A minibinder for the ribosomal silencing factor RsfS

The starting design is a 71-residue minibinder that lays two helices against RsfS from Thermovirga. All structures and binding effects described here come from computation, and none has been measured in a laboratory.

Target: MSITENSEVSRIVSTLIDKQGEDLVVIDLSSKSYLADFFVLATANSDVHKDTLVEYTKDLLEEMGMTYRVEGESTSNWVLIDAGIIVVHIFSRQGRDFYRLENLWSSCPIHHFSDPV

Starting design: SRERDREELRELEEAFKELLQQLMQRIKEEASKGGEGEDVVEAWLDPVRALARYFRRRMRELERRIREERQ

Co-folded model of the target and the binder:
Amino acid sequence: MSITENSEVSRIVSTLIDKQGEDLVVIDLSSKSYLADFFVLATANSDVHKDTLVEYTKDLLEEMGMTYRVEGESTSNWVLIDAGIIVVHIFSRQGRDFYRLENLWSSCPIHHFSDPV
Amino acid sequence: SRERDREELRELEEAFKELLQQLMQRIKEEASKGGEGEDVVEAWLDPVRALARYFRRRMRELERRIREERQ
């Protein structure tokens, strides 16, 4: 199943793009289901913007009836929102460039998104 | 199956170890660049700790599944 066919992933990506998240990437981990089915990555331009993206993601997850746990919310560089089969990673620009998380799963399908739909 | 779950656990453990090694190496390199080592290290370590908590949670879930499969 492609990432465009998962309604929860599609809604999360659309929301993050609509709220001006940058460098939207989805990593399809479904062939390696021991972690999650999908990682969604987004970059924020400021601490306020990062907090905004996190809050909109939480609100959307709740609307979809998904439980989640947030890790690293007090840090300025990387917040991890664990919703089980979907994990959302929201970075500052500095954190995105430093950790380069997507490179660690370069053998998995990776999808890039650029603008609001 | 129990054997596939054990293989997945080994893969998860290896992925976590490799990831942690790479991230810690990057943090060490960053700390060596300046005189602000302690504060810089903590700022970069906190997200690695968050990721580690996530990985450990997944490992515990898989270990529980293996134990609950009867043979």

Helix 1 runs from the target's Tyr34 and Leu35 loop to its helical residues Phe98 and Leu104. Helix 2 crosses the target's strands, meeting Trp78, Leu80, Glu71 and Asp82. Each design is compared with the baseline, the best design so far. Mutated residues are always the binder's.

1. What does Arg58Tyr do in helix 2? The arginine forms a salt bridge with the target's Asp82, packs against Leu35 and hydrogen-bonds to the backbones of Leu35 and Gly84. The design is predicted to bind far worse. No reliable bound arrangement emerges, probably because tyrosine supplies neither the charge nor the multiple hydrogen-bond donors.

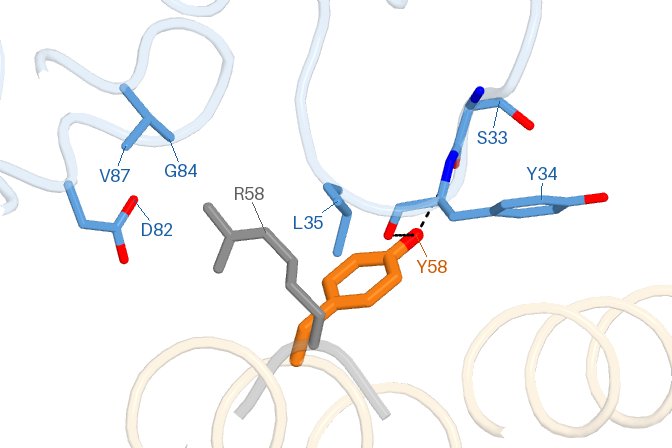
Arg58Tyr near the target's Leu35, Asp82 and Gly84, with the old side chain gray, the new one orange and target residues blue. The close-ups each come from a single predicted structure, whose polar contacts are dashed; the text goes by what most predictions agree on, which may be fewer bonds.

2. How does Asp46Thr fare? This helix 2 aspartate only grazes the target's Thr75. The mutation is predicted to be neutral. Threonine makes no lasting contact, suggesting that the position contributes little.

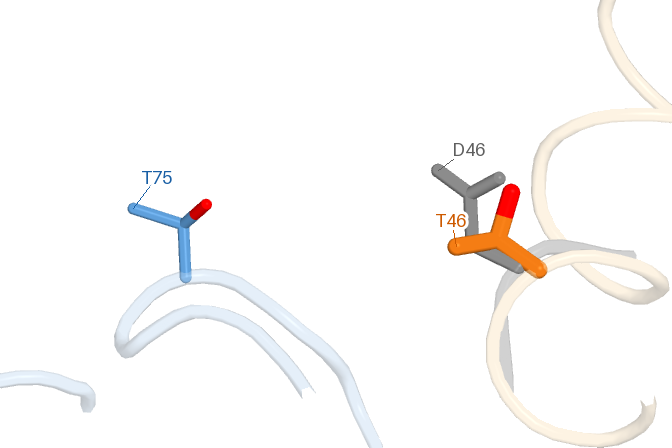
Asp46Thr beside the target's Thr75.

3. What comes of Leu51Phe, where helix 2 rests on the target's Trp78? Predicted binding is about the same. The ring keeps Trp78 and reaches Leu80. Elsewhere, the binder gains contacts with Tyr34 but loses Arg26's hydrogen bond, so gains and losses may cancel.

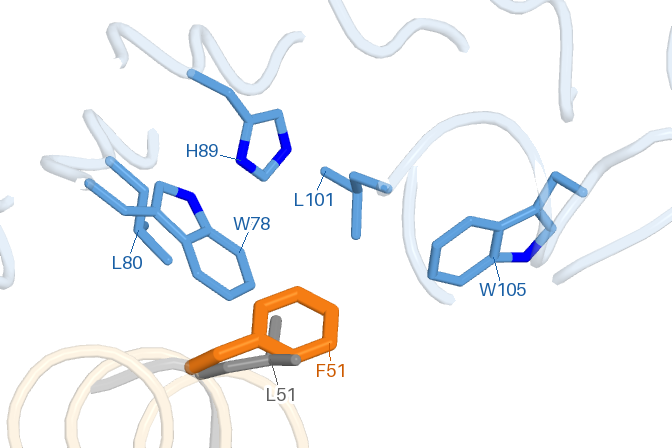
Leu51Phe with the target's Trp78 and Leu80.

4. Does Glu8Asp matter? Early in helix 1, the glutamate brushes the target's Ser33 and Tyr34. The design comes out ahead in the prediction and becomes the baseline. Aspartate packs against Tyr34, as does the binder's Glu11 now, so the shorter side chain may let the helix settle against this loop.

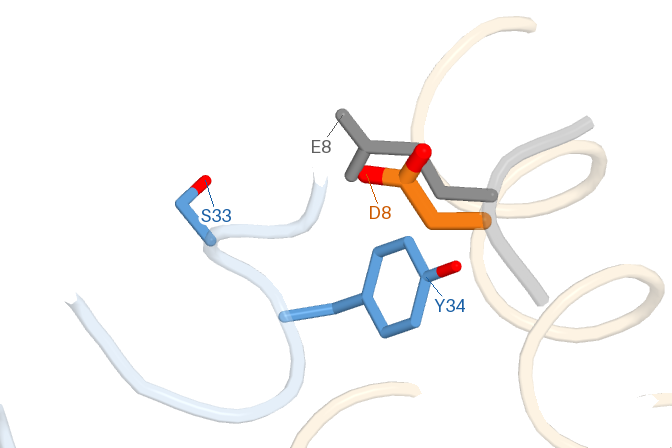
Glu8Asp beside the target's Ser33 and Tyr34.

5. What happens with Leu12Tyr, where helix 1 lies against the target's Tyr34 and Leu35? The modelled interaction gets much weaker. Tyrosine touches both, but the binder's Tyr54 leaves Leu35 and hydrogen-bonds to the Ala36 backbone instead, while Pro47 loses the target's Thr75. The bulky ring probably crowds the loop and displaces helix 2.

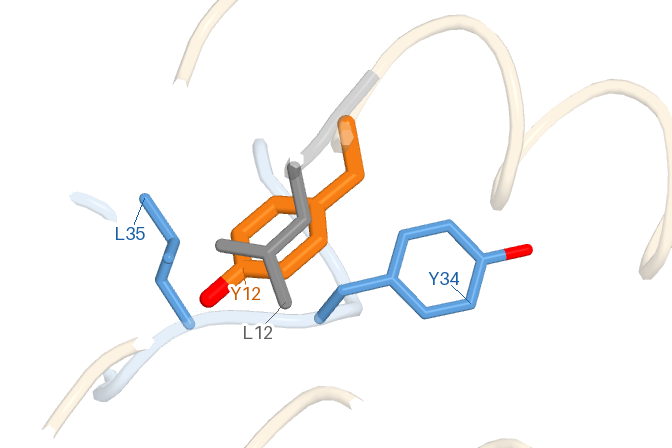
Leu12Tyr with the target's Tyr34 and Leu35.

6. What is the effect of Phe55Tyr? This helix 2 ring leans on the target's Leu35. The design is predicted to bind more weakly. That contact survives, although Pro47 again loses Thr75. The added hydroxyl may be poorly suited to these nonpolar surroundings.

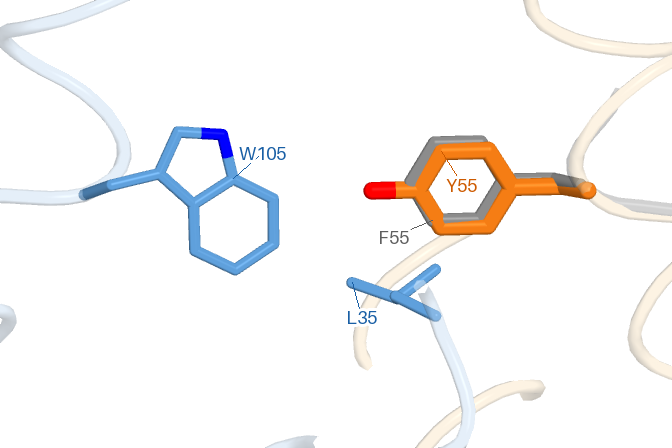
Phe55Tyr near the target's Leu35 and Trp105.

7. How do Leu23Val, Arg53Leu and Arg58Lys act together? In helix 1, Leu23 skims the target's Trp78 and Tyr99. In helix 2, Arg53 pairs with Glu71, while Arg58 holds Asp82 and the Leu35 and Gly84 backbones. The combination falls far behind in the prediction. Val23 packs against Phe98 and Tyr99, but Leu53 and Lys58 barely reach the target. Losing two salt bridges and the backbone bonds is the likely cause, though no single mutation can be blamed.

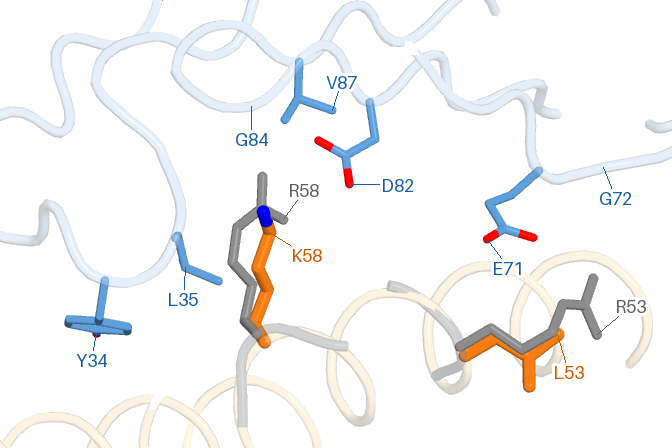
Arg53Leu and Arg58Lys near the target's Leu35, Glu71, Asp82 and Gly84.

8. What follows from Arg26Val in helix 1? The arginine lies along the target's Phe98 and hydrogen-bonds to the Tyr99 backbone. The mutation is predicted to be deleterious. Valine retains Phe98, but the bond and Pro47's contact with Thr75 disappear. Its short, beta-branched side chain may cover the site poorly and suit the helix less well.

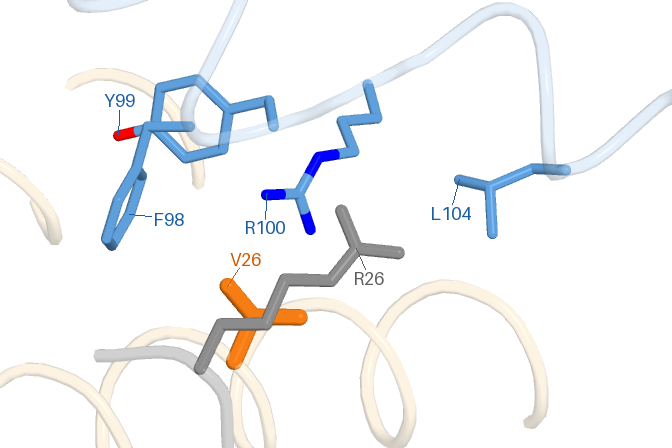
Arg26Val near the target's Phe98 and Tyr99.

9. What about Glu11Tyr, at a helix 1 residue that both packs against and hydrogen-bonds to the target's Tyr34? The design is predicted to bind worse. Tyrosine keeps the packing without the bond, and Pro47 loses Thr75. A carboxylate is plausibly the better partner for Tyr34's hydroxyl.

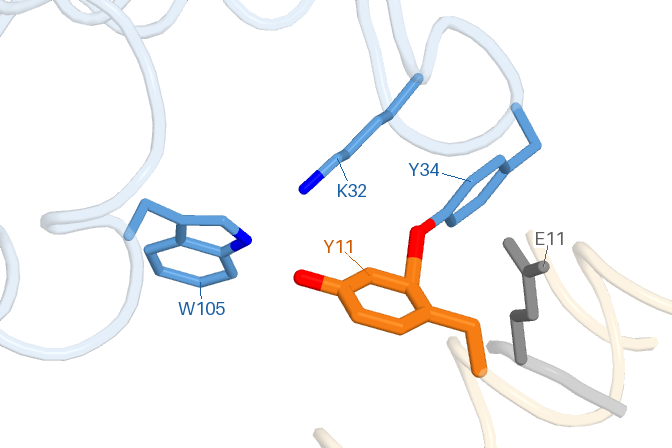
Glu11Tyr near the target's Lys32, Tyr34 and Trp105.

10. Does Ala15Leu make a difference? This helix 1 alanine has no consistent contact with the target. The modelled interaction gets stronger, making this the new baseline. Leucine reaches the target's Leu35 and Trp105, apparently filling a hydrophobic gap, and the binder's Leu23 gains Leu104. Pro47 loses Thr75 here too, so that loss alone is unlikely to explain the earlier setbacks.

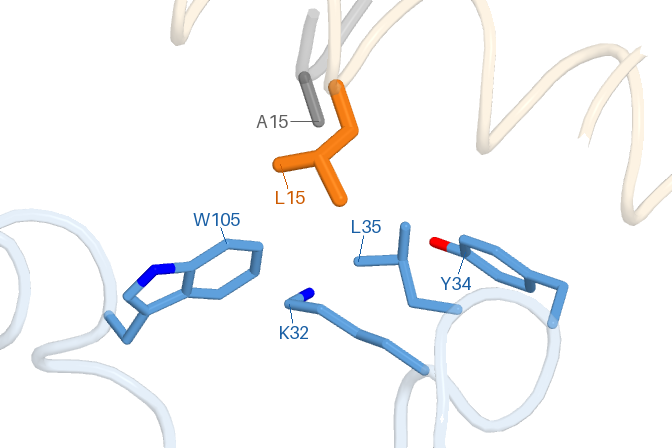
Ala15Leu with the target's Leu35 and Trp105.

11. Where does Asp8Gln lead, given that the aspartate sits against the target's Tyr34? The prediction shows little change. Glutamine also packs there, although the binder's Leu15 slips off Leu35. Negative charge appears unnecessary at this position, and because glutamine is as long as glutamate, length alone seems not to explain aspartate's earlier gain.

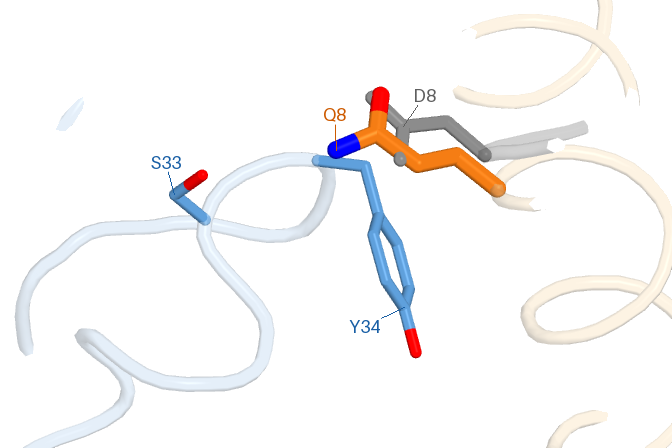
Asp8Gln beside the target's Ser33 and Tyr34.

12. How does Trp44Phe affect helix 2? The tryptophan touches the target's Asn77, Gln94, Phe98 and Tyr99, and its backbone hydrogen-bonds to Tyr99. The mutation is predicted to be neutral. Phenylalanine keeps all of these except Asn77, while the binder's Leu15 and Gln22 lose Leu35 and Leu104, respectively. The full indole ring seems dispensable.

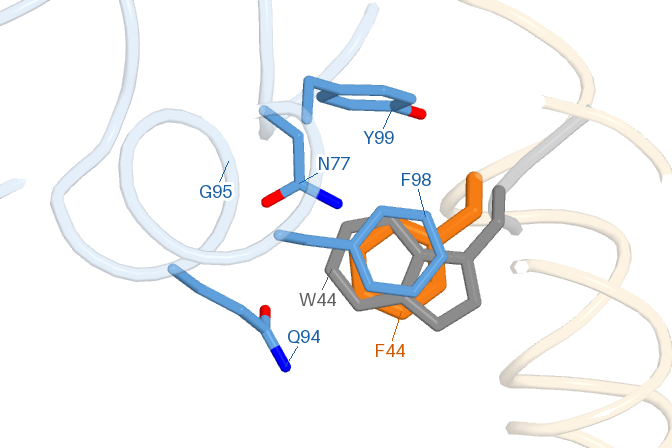
Trp44Phe with the target's Asn77, Gln94, Phe98 and Tyr99.

13. What results from combining Glu30Lys, Trp44Leu and Ala50Gly? Glu30 in helix 1 rests on the target's Phe98, Trp44 spans Asn77, Gln94, Phe98 and Tyr99, and Ala50 in helix 2 meets Glu71. This design is predicted to bind more tightly and takes over as the baseline. Lys30 and Leu44 both pack against Phe98, and the backbone bond to Tyr99 persists. Gly50 hardly touches Glu71, and Leu15 loses Leu35. These sparser contacts do not explain the gain. Added positive charge may suit the acidic target, but none of the three mutations can be credited individually.

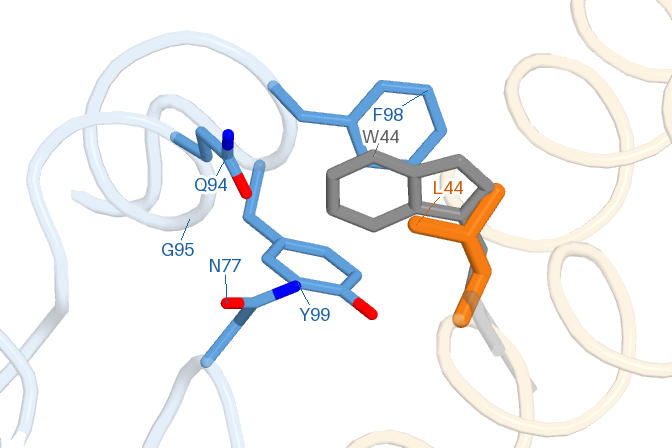
Trp44Leu near the target's Asn77, Gln94, Phe98 and Tyr99.

14. What does Tyr54Phe change? This helix 2 tyrosine sits among the target's Leu35, Phe39, Leu80, Asp82 and Val87, and hydrogen-bonds to the Leu35 backbone. Predicted binding holds roughly steady. Phenylalanine preserves the packing without the bond, which suggests that the ring matters more than its hydroxyl.

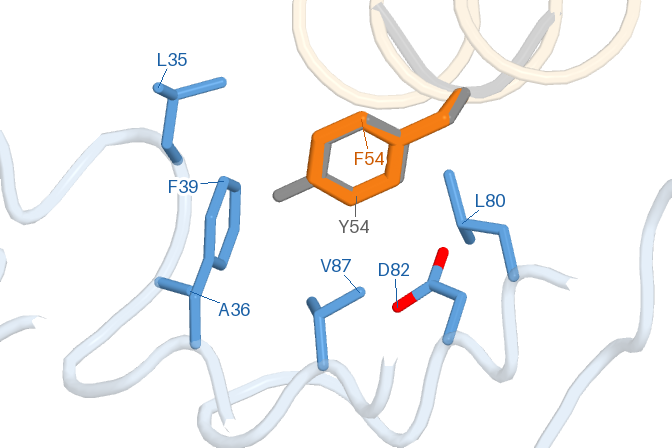
Tyr54Phe among the target's Leu35, Phe39, Leu80, Asp82 and Val87.

15. How does Leu12Ala turn out, with the leucine now touching only the target's Tyr34? It comes out about level in the prediction. Alanine still reaches Tyr34, and the binder's Leu62 joins it. This position seems to tolerate shrinking better than enlargement, although tyrosine was tried on an earlier baseline.

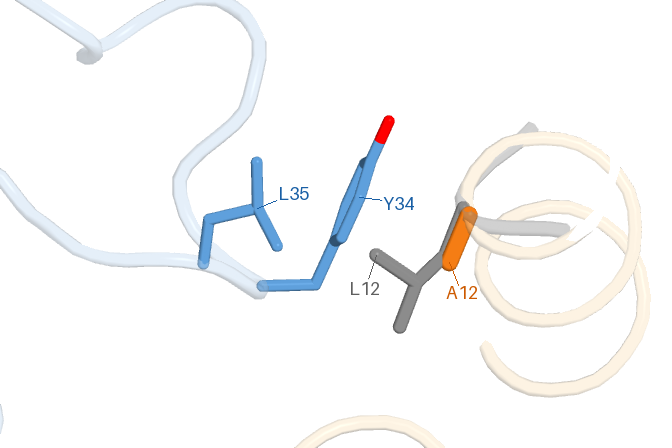
Leu12Ala near the target's Tyr34 and Leu35.

16. What does Arg26Leu do? The arginine still packs against the target's Phe98 and bonds to the Tyr99 backbone. The modelled interaction is essentially unchanged. Leucine keeps only the packing, so the bond appears expendable on this baseline. Valine's earlier cost may therefore reflect its shape or its weaker preference for helices.

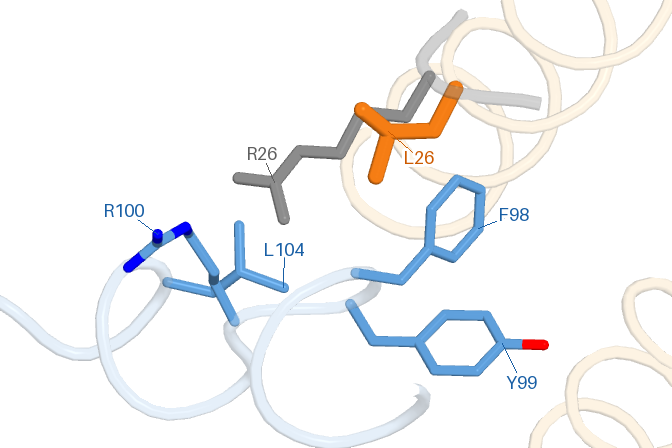
Arg26Leu near the target's Phe98 and Tyr99.

The best design overall is design 13, which carries Glu8Asp, Ala15Leu, Glu30Lys, Trp44Leu and Ala50Gly. It is predicted to bind far better than the starting design, and its interface is modelled with confidence.

Final design: SRERDREDLRELEELFKELLQQLMQRIKEKASKGGEGEDVVEALLDPVRGLARYFRRRMRELERRIREERQ

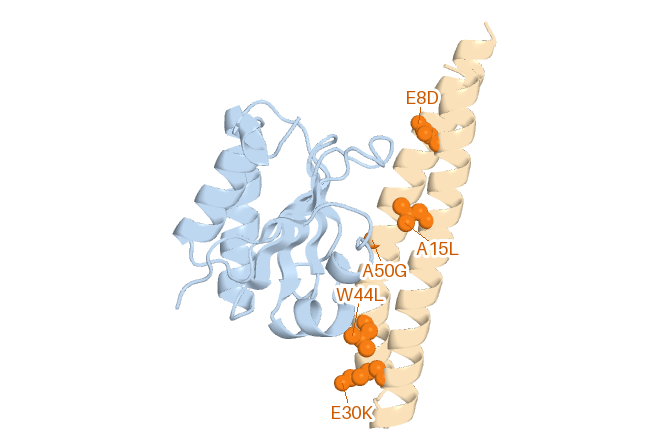
The final complex, with the target pale blue, the binder pale orange and side chains that differ from the start as orange spheres.

On helix 2, the predictions favor Arg58 to engage the target's Asp82 and nearby backbone, and an aromatic ring at binder position 54 to cover the strands. Arg53 and Arg57 pair with the target's Glu71, and Arg57 also with Asp82, although neither was tested alone. Position 51 accepts leucine or phenylalanine against Trp78, and position 44 does not need tryptophan.

On helix 1, they favor leucine at position 15 against the target's Trp105, with Asp8 or Gln8, Glu11, and Leu12 or Ala12 around Tyr34. Arginine or leucine suits position 26 against Phe98, and Lys30 is supported only in combination with Leu44 and Gly50. The predictions argue against tyrosine at binder positions 11, 12, 55 and 58, valine at 26, and giving up Arg53 and Arg58 together.